# Designing a minibinder for a fungal epimerase/dehydratase domain

The target is an NAD-dependent epimerase/dehydratase domain-containing protein from Hypocreomycetidae.

Target sequence: MSTMQVVAVAGGTGKLGRTIVEAILQSSEYEVIILSRKLEKDIGAPIVPTDYYDTKAITKILEDRNVHTLVSAITMGSPADGRPPPEIQLIQAADASKCTKRMISSDWGFPHTKELSFRIRI

Starting binder: MNRNRRLQKVRLKEIPISSSTTEEEIRQAIKKAILFALSHEFSSNYVKAFFDFKEGKIKVVEYN

Computed backbone of the complex, before any changes:
């Protein structure tokens, strides 16, 4: 049986997300999957098409892939449709997943609302 | 995840970033912060890694 923990990176196809995925892969300590709205090829890890606003669908992906840790690298800028970035949905899915033990939230831009969303109880 | 432990932030790792820091140096600091957050044993299930523009630092913090 594999003893490597599985890490899912949401937003792992973006410029910053690719940096994070590359670092994790280079450590050789984890299996990585990428959660992305878009299908892309040849980025070094499997890509799972994901609607980040669908908490139940995210939870199922985390459980089906036995994800130990969810890393959020989603863009904190305004989405085209005006909805807030779906960080809360990712947090809720990680909490609901039976096998997911940790969430790492990351914010490498500076949207004004990011700190406010962390005041909300997970 | 332990939702009842969100009483305060604990600062666990800080990496200075300045106007003279190159894009590559910033990218390497982000990699170090994420790898630290993945490998470090925290007392809580919720960790934040972010760029603090006011202090000029990349930080990894734990909510407990």
């Amino acid at each position: 049986m594999s003893t490597m923990q599985v890490v899912a990176v949401a937003g792992g196809t973006g410029k910053l997300g690719r940096t994070i995925v590359e670092a994790i892969l280079q450590s050789s300590e984890y299996e990585v999957i990428i959660l992305s709205r878009k299908l892309e090829k040849d980025i070094g890890a499997p890509i799972v098409p994901t609607d980040y606003y669908d908490t139940k669908a995210i939870t199922k992906i985390l459980e089906d892939r036995n994800v130990h840790t969810l890393v959020s690298a989603i863009t904190m800028g305004s989405p085209a449709d005006g909805r807030p970035p779906p960080e809360i949905q990712l947090i809720q899915a990680a909490d609901a997943s039976k096998c997911t033990k940790r969430m790492i939230s990351s914010d490498w831009g500076f949207p004004h609302t990011k700190e406010l969303s962390f005041r909300i109880r997970i | 995840m332990n939702r009842n432990r969100r009483l305060q932030k604990v600062r666990l790792k800080e990496i200075p970033i300045s106007s003279s820091t190159t894009e590559e140096e910033i990218r390497q600091a982000i990699k170090k912060a994420i790898l630290f957050a993945l490998s470090h044993e925290f007392s809580s299930n919720y960790v934040k890694a972010f760029f603090d523009f006011k202090e000029g630092k990349i930080k990894v913090v734990e909510y407990n």

All structures and binding changes described here come from a model's predictions for each variant, not from measurement.

## 1. V10I/L12P/Y46E/K59S

V10I/L12P/Y46E/K59S gives a predicted gain over the starting binder and becomes the reference. Y46, in the binder's second strand, lay against target I91, M103 and S105; E46 only grazes target F118. The pose shifts, bringing binder I34 to target V71 and binder A37 to F118. The other swapped positions make no lasting target contact before or after, so no single swap can be credited.

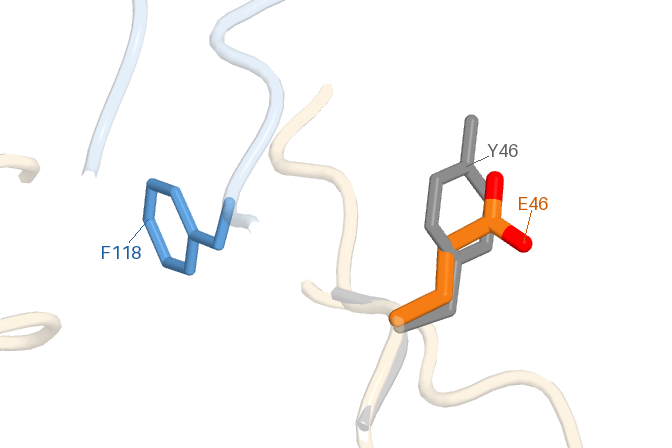
Y46E near target F118, with the old binder overlaid on the new pose; the old side chain is gray, the new one orange and target residues blue. The close-ups each come from a single predicted structure, whose polar contacts are dashed; only those that persist from model to model count as bonds in the text.

## 2. K9Y/H40Y

K9Y/H40Y ranks far worse than the reference. In the first strand, K9 was free of the target, and Y9 merely brushes target F118 and I122. In a binder loop, H40 grazed target R102, whereas Y40 hydrogen-bonds to it through the backbone and meets target I120. The binder adopts a different pose, so these additions may come at the expense of the earlier fit.

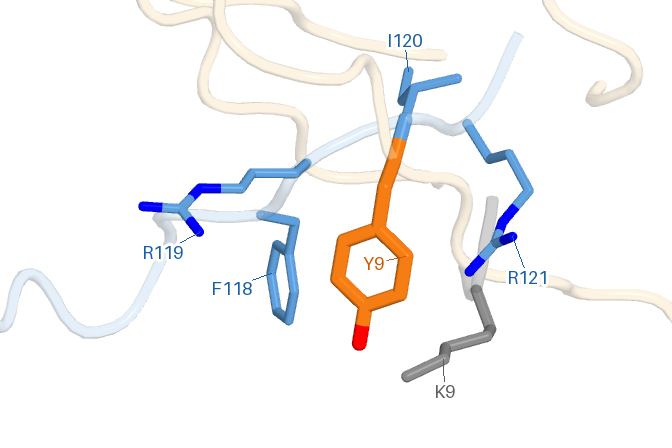
K9Y with target F118, R119, I120 and R121, the old binder overlaid on the new pose.

## 3. A49G/F53M

With A49G/F53M, predicted affinity falls sharply. G49 keeps the second strand's backbone pairing with target L116 but loses the contact that alanine made with target F118. Glycine also tends to destabilize strands. M53 skims target H112, while F53 had no target partner and may have supported the binder's fold. Either swap could be responsible.

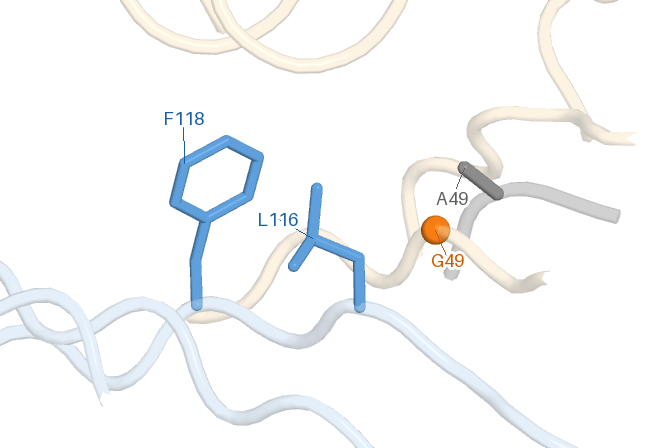
A49G beside target L116 and F118.

## 4. E23M/I26V/I30S/A49M

E23M/I26V/I30S/A49M brings a large predicted loss. On the binder's helix, M23 gives up the salt bridge to target K15, and small, polar S30 hardly reaches target L16, T19 and W108, which I30 covered. Position 26 stays out of contact. As the pose shifts, M49 trades target L116 and F118 for I104, S105 and D107, apparently too little to offset the helix's losses.

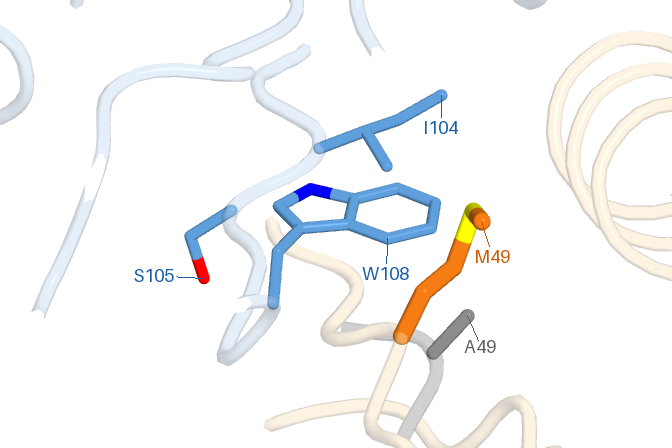
A49M with target I104, S105 and W108, the old binder overlaid on the new pose.

## 5. K9Y/E14L

K9Y/E14L is expected to be a stronger binder and becomes the reference. Neither original residue engaged the target. Now Y9 rests on target I91, M103 and S105, the patch once occupied by binder Y46, and L14 meets target W108. The pose shifts away from target F118 and I120, and the first strand covers largely nonpolar surface with suitably hydrophobic groups. K9Y also appeared in candidate 2, so its value seems to depend on the accompanying swap and pose.

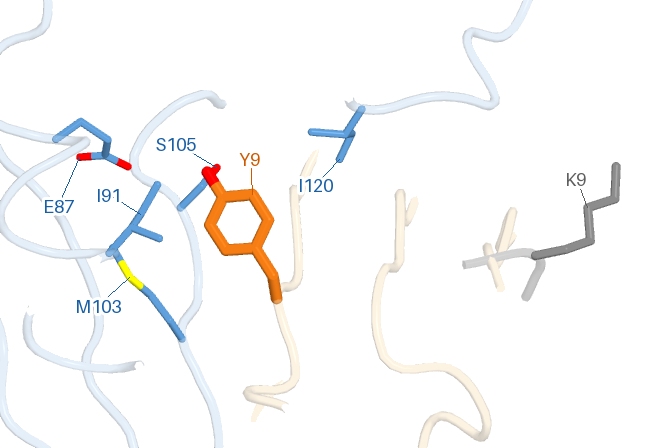
K9Y among target E87, I91, M103, S105 and I120, the old binder overlaid on the new pose.

## 6. V61D

V61D alone ranks far worse. Neither residue at this third-strand position touches the target, yet the pose shifts, separating binder I10 from target I104 and binder K13 from target D107. Aspartate is charged and poorly suited to strands, so it may disturb the fold that presents the interface.

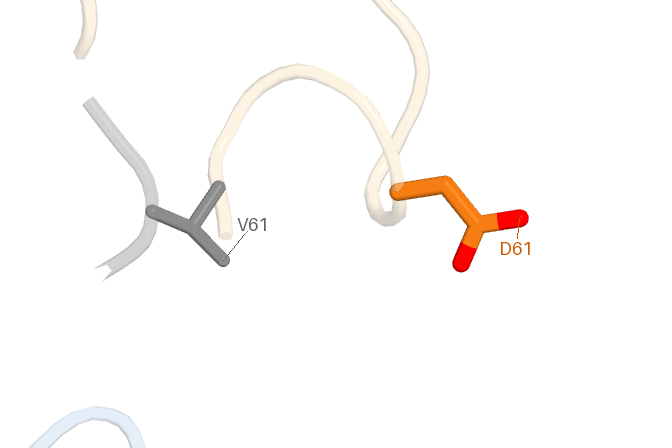
V61D, with the old binder overlaid on the new pose and no target residue close enough to draw.

## 7. I17V/L38K

Predicted affinity drops steeply for I17V/L38K, and the model cannot place the binder reliably. Loop residue I17 had no lasting target contact. Helix residue L38, however, sat in a pocket formed by target V7, I24, Y30, T69 and I104, with backbone hydrogen bonds to target Y30 and R102. Burying a charge there is the likelier cause, though the swaps are not separated.

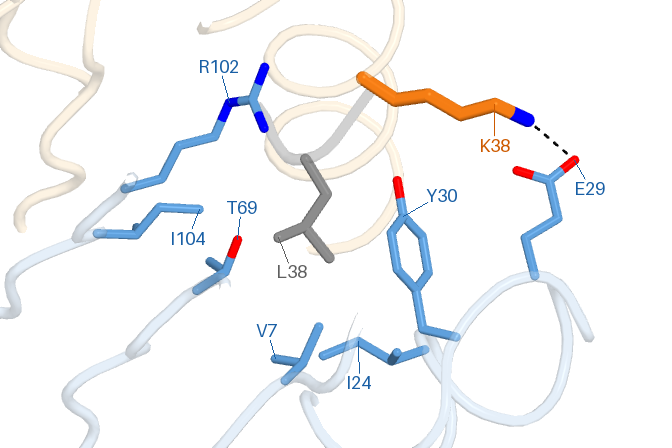
L38K with target V7, I24, E29, Y30, T69, R102 and I104.

## 8. Y9E/L38I

Y9E/L38I is expected to be a much weaker binder and takes a different pose. E9 abandons the target I91/M103/S105 patch, which suits an aromatic ring better than a carboxylate. I38 retains target I24, Y30 and I104 but loses V7, T69 and the backbone bond to Y30. Isoleucine branches closer to the backbone than leucine and may fill the pocket less well.

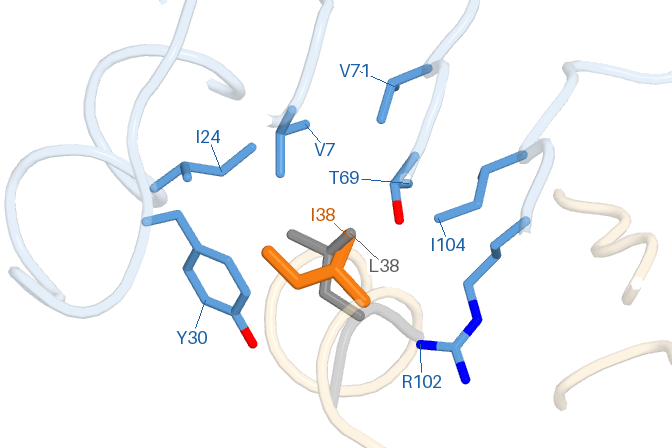
L38I with target V7, I24, Y30, T69, V71, R102 and I104.

## 9. L38F

L38F by itself produces a large predicted loss and leaves the binder's placement uncertain. Phenylalanine is hydrophobic, but its rigid ring is probably too bulky for the space between target V7, I24, Y30, T69 and I104. Together with the lysine and isoleucine candidates, this suggests a pocket that selects for shape as well as nonpolar character.

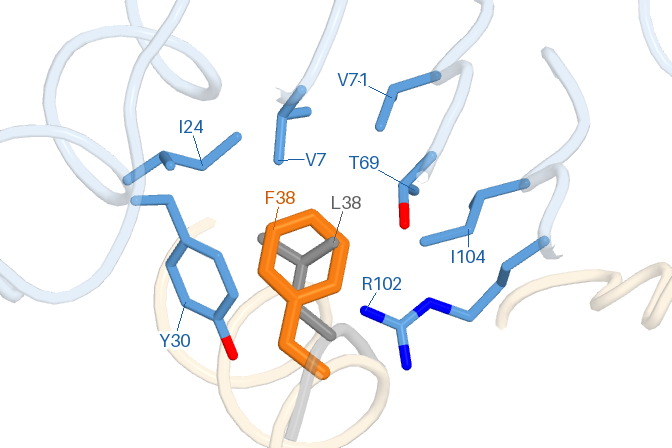
L38F with target V7, I24, Y30, T69, V71, R102 and I104.

## 10. L14K

L14K ranks far below the reference. Leucine lay against target W108, while lysine moves to target G109 and H112. The pose shifts, and neighboring binder K13 loses its salt bridge to target D107. This single swap suggests that a hydrophobic contact with the tryptophan helps hold this end of the strand.

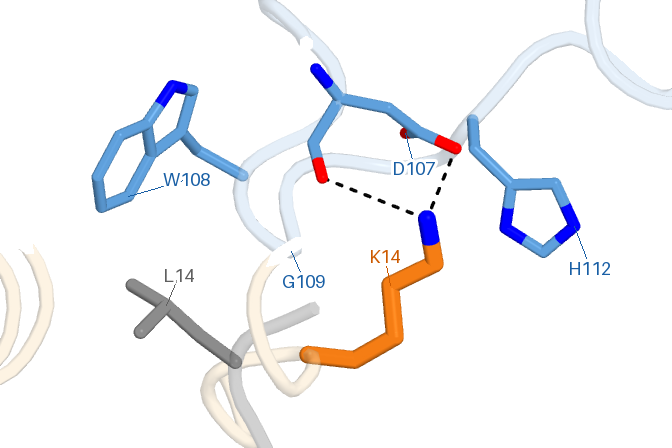
L14K near target D107, W108, G109 and H112.

## 11. Q8E/I34Y/F50I/Y63L

Q8E/I34Y/F50I/Y63L lowers predicted affinity substantially. E8 keeps its backbone pairing with target K101 and M103 and adds a salt bridge to R102. Y34 retains target I20, V71 and I104, adding W108 and a hydrogen bond to the S105 backbone. Positions 50 and 63 remain off the interface.

These local gains do not explain the result. The pose shifts and the bridge from binder K13 to target D107 disappears, perhaps through crowding by Y34 or weaker packing within the binder.

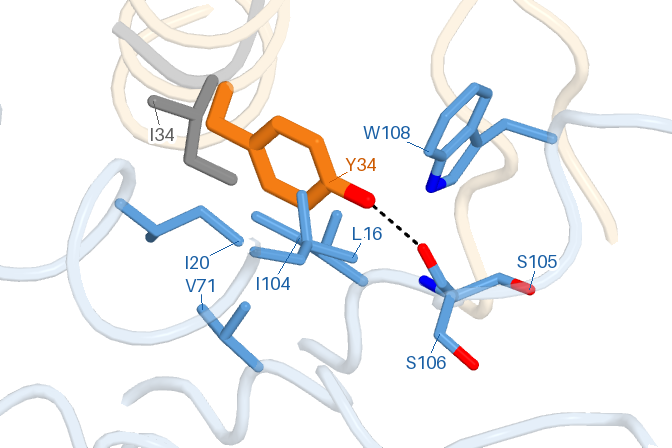
I34Y among target L16, I20, V71, I104, S105, S106 and W108.

## 12. I10S/K48E

A large predicted loss follows I10S/K48E. I10 lay against target R102 and I104 and paired through its backbone with M103 and S105; S10 keeps none of this. E48 gains a salt bridge to target R119 where K48 had no partner, and the binder moves toward target E115, L116 and F118. The new ion pair seems a poor substitute for strand pairing reinforced by a nonpolar side chain.

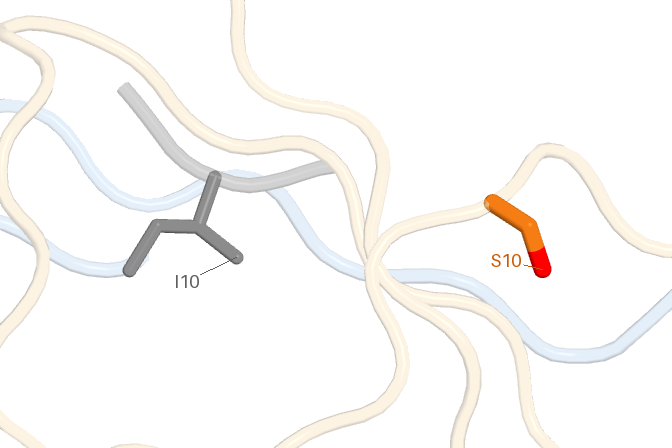
I10S, with the old binder overlaid on the new pose and no target residue close enough to draw.

## 13. R6G/R11K/L14P/I15V

R6G/R11K/L14P/I15V ranks far worse, with no dependable placement on the target. Binder R6 only grazed target K101, and binder I15 had no lasting contact. R11 touched target S105 and formed a salt bridge with D107, while L14 met W108. Proline lacks a backbone NH and could disrupt the strand there, but its share of the loss is unknown.

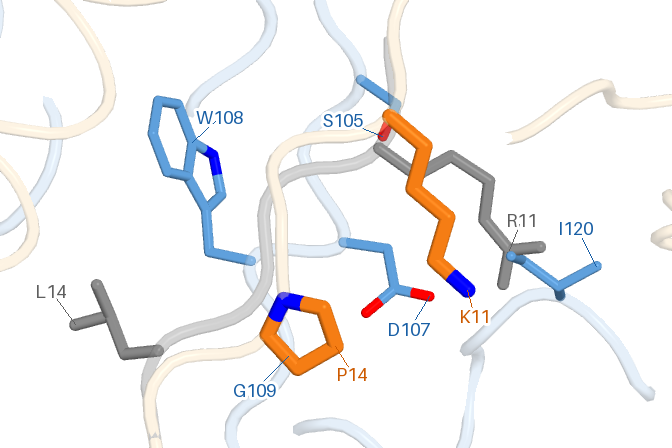
R11K and L14P with target S105, D107, W108, G109 and I120.

## 14. Y9F/K13Y/E23Q/I34S

Y9F/K13Y/E23Q/I34S is expected to bind much more weakly. F9 preserves tyrosine's contacts, but Y13 and Q23 remove the salt bridges to target D107 and K15, respectively. S34 touches target W108 instead of I20, V71 and I104, and the pose shifts. Lost charge pairing and lost hydrophobic burial could both contribute.

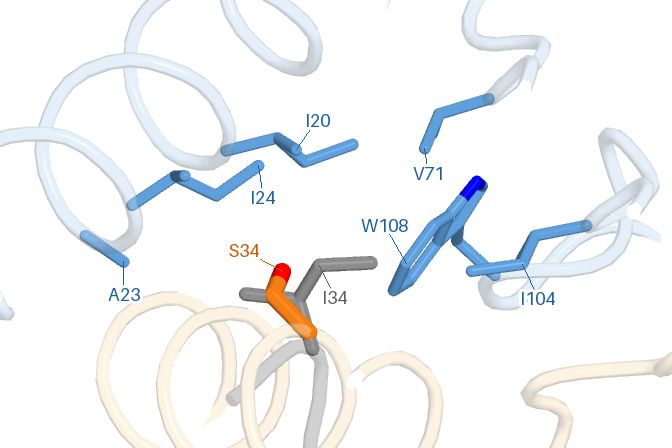
I34S among target I20, A23, I24, V71, I104 and W108.

## 15. Y9F/L14R

For Y9F/L14R, predicted affinity falls a long way. F9 again covers target I91, M103 and S105. R14 leaves target W108 for a salt bridge with D107, while binder K13 loses its own bridge to that residue. The resemblance to L14K points toward position 14, although a cost from removing the tyrosine hydroxyl cannot be excluded.

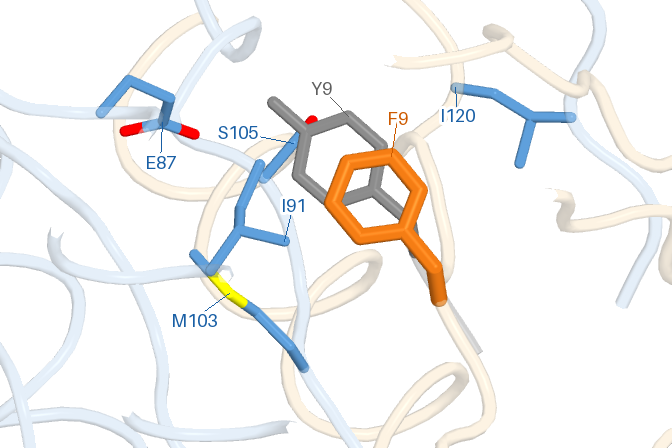
Y9F with target E87, I91, M103, S105 and I120.

## 16. A33L

A33L yields a predicted gain and becomes the reference. Alanine at this helix position already touched target W108, and leucine keeps that partner, probably covering more of its ring. Binder R5 loses hydrogen bonds to the backbone of target S97 and T100, but also moves away from the like charge of target K101.

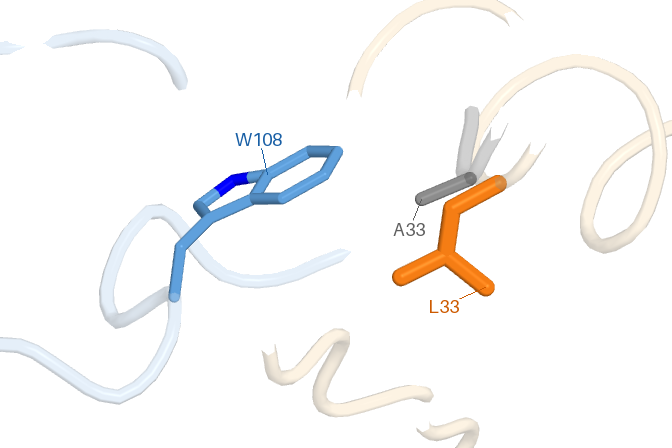
A33L beside target W108.

## 17. I26T

I26T ranks about level with the reference, which stays unchanged. Neither residue makes a lasting target contact, and this helix position appears to tolerate a smaller, more polar side chain.

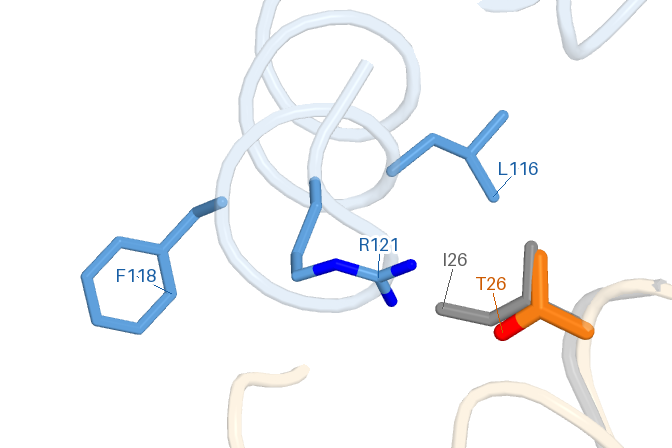
I26T with target L116, F118 and R121.

## The resulting design

Candidate 16 is the best overall, carrying K9Y/V10I/L12P/E14L/A33L/Y46E/K59S. It ranks far better than the starting binder, and its interface is predicted with confidence.

Final binder: MNRNRRLQYIRPKLIPISSSTTEEEIRQAIKKLILFALSHEFSSNEVKAFFDFKEGKISVVEYN

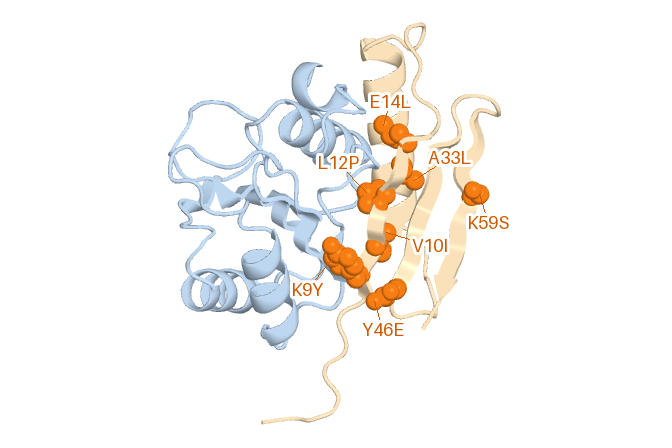
The final complex, with the target pale blue, the binder pale orange and side chains that differ from the start as orange spheres.

## What the target wants

The predictions favor a binder that lays a strand along target K101 to W108 and a helix across the adjoining hydrophobic surface. Binder Q8, I10 and L14 supply the backbone pairing. An aromatic residue at position 9 suits target I91 and M103, and a branched nonpolar residue at 10 suits target I104.

Target W108 favors hydrophobic neighbors: binder P12, L14, I30, L33 and I34. The evidence is most direct for leucine at 14 and 33. Binder I34 also covers target I20, V71 and I104, and leucine is the preferred residue among those tried at 38, in the pocket by target I24 and Y30. Salt bridges flank this core, from binder K13 to target D107, E23 to target K15, and R27 and K31 to target E22, although their individual worth is untested.

The predictions argue against positive charge at binder position 14, a bulkier or charged residue at 38, and aspartate at 61, even though it lies away from the target. With less certainty, they also discourage serine at 10, 30 or 34. New salt bridges are not expected to make up for lost hydrophobic contacts or strand pairing.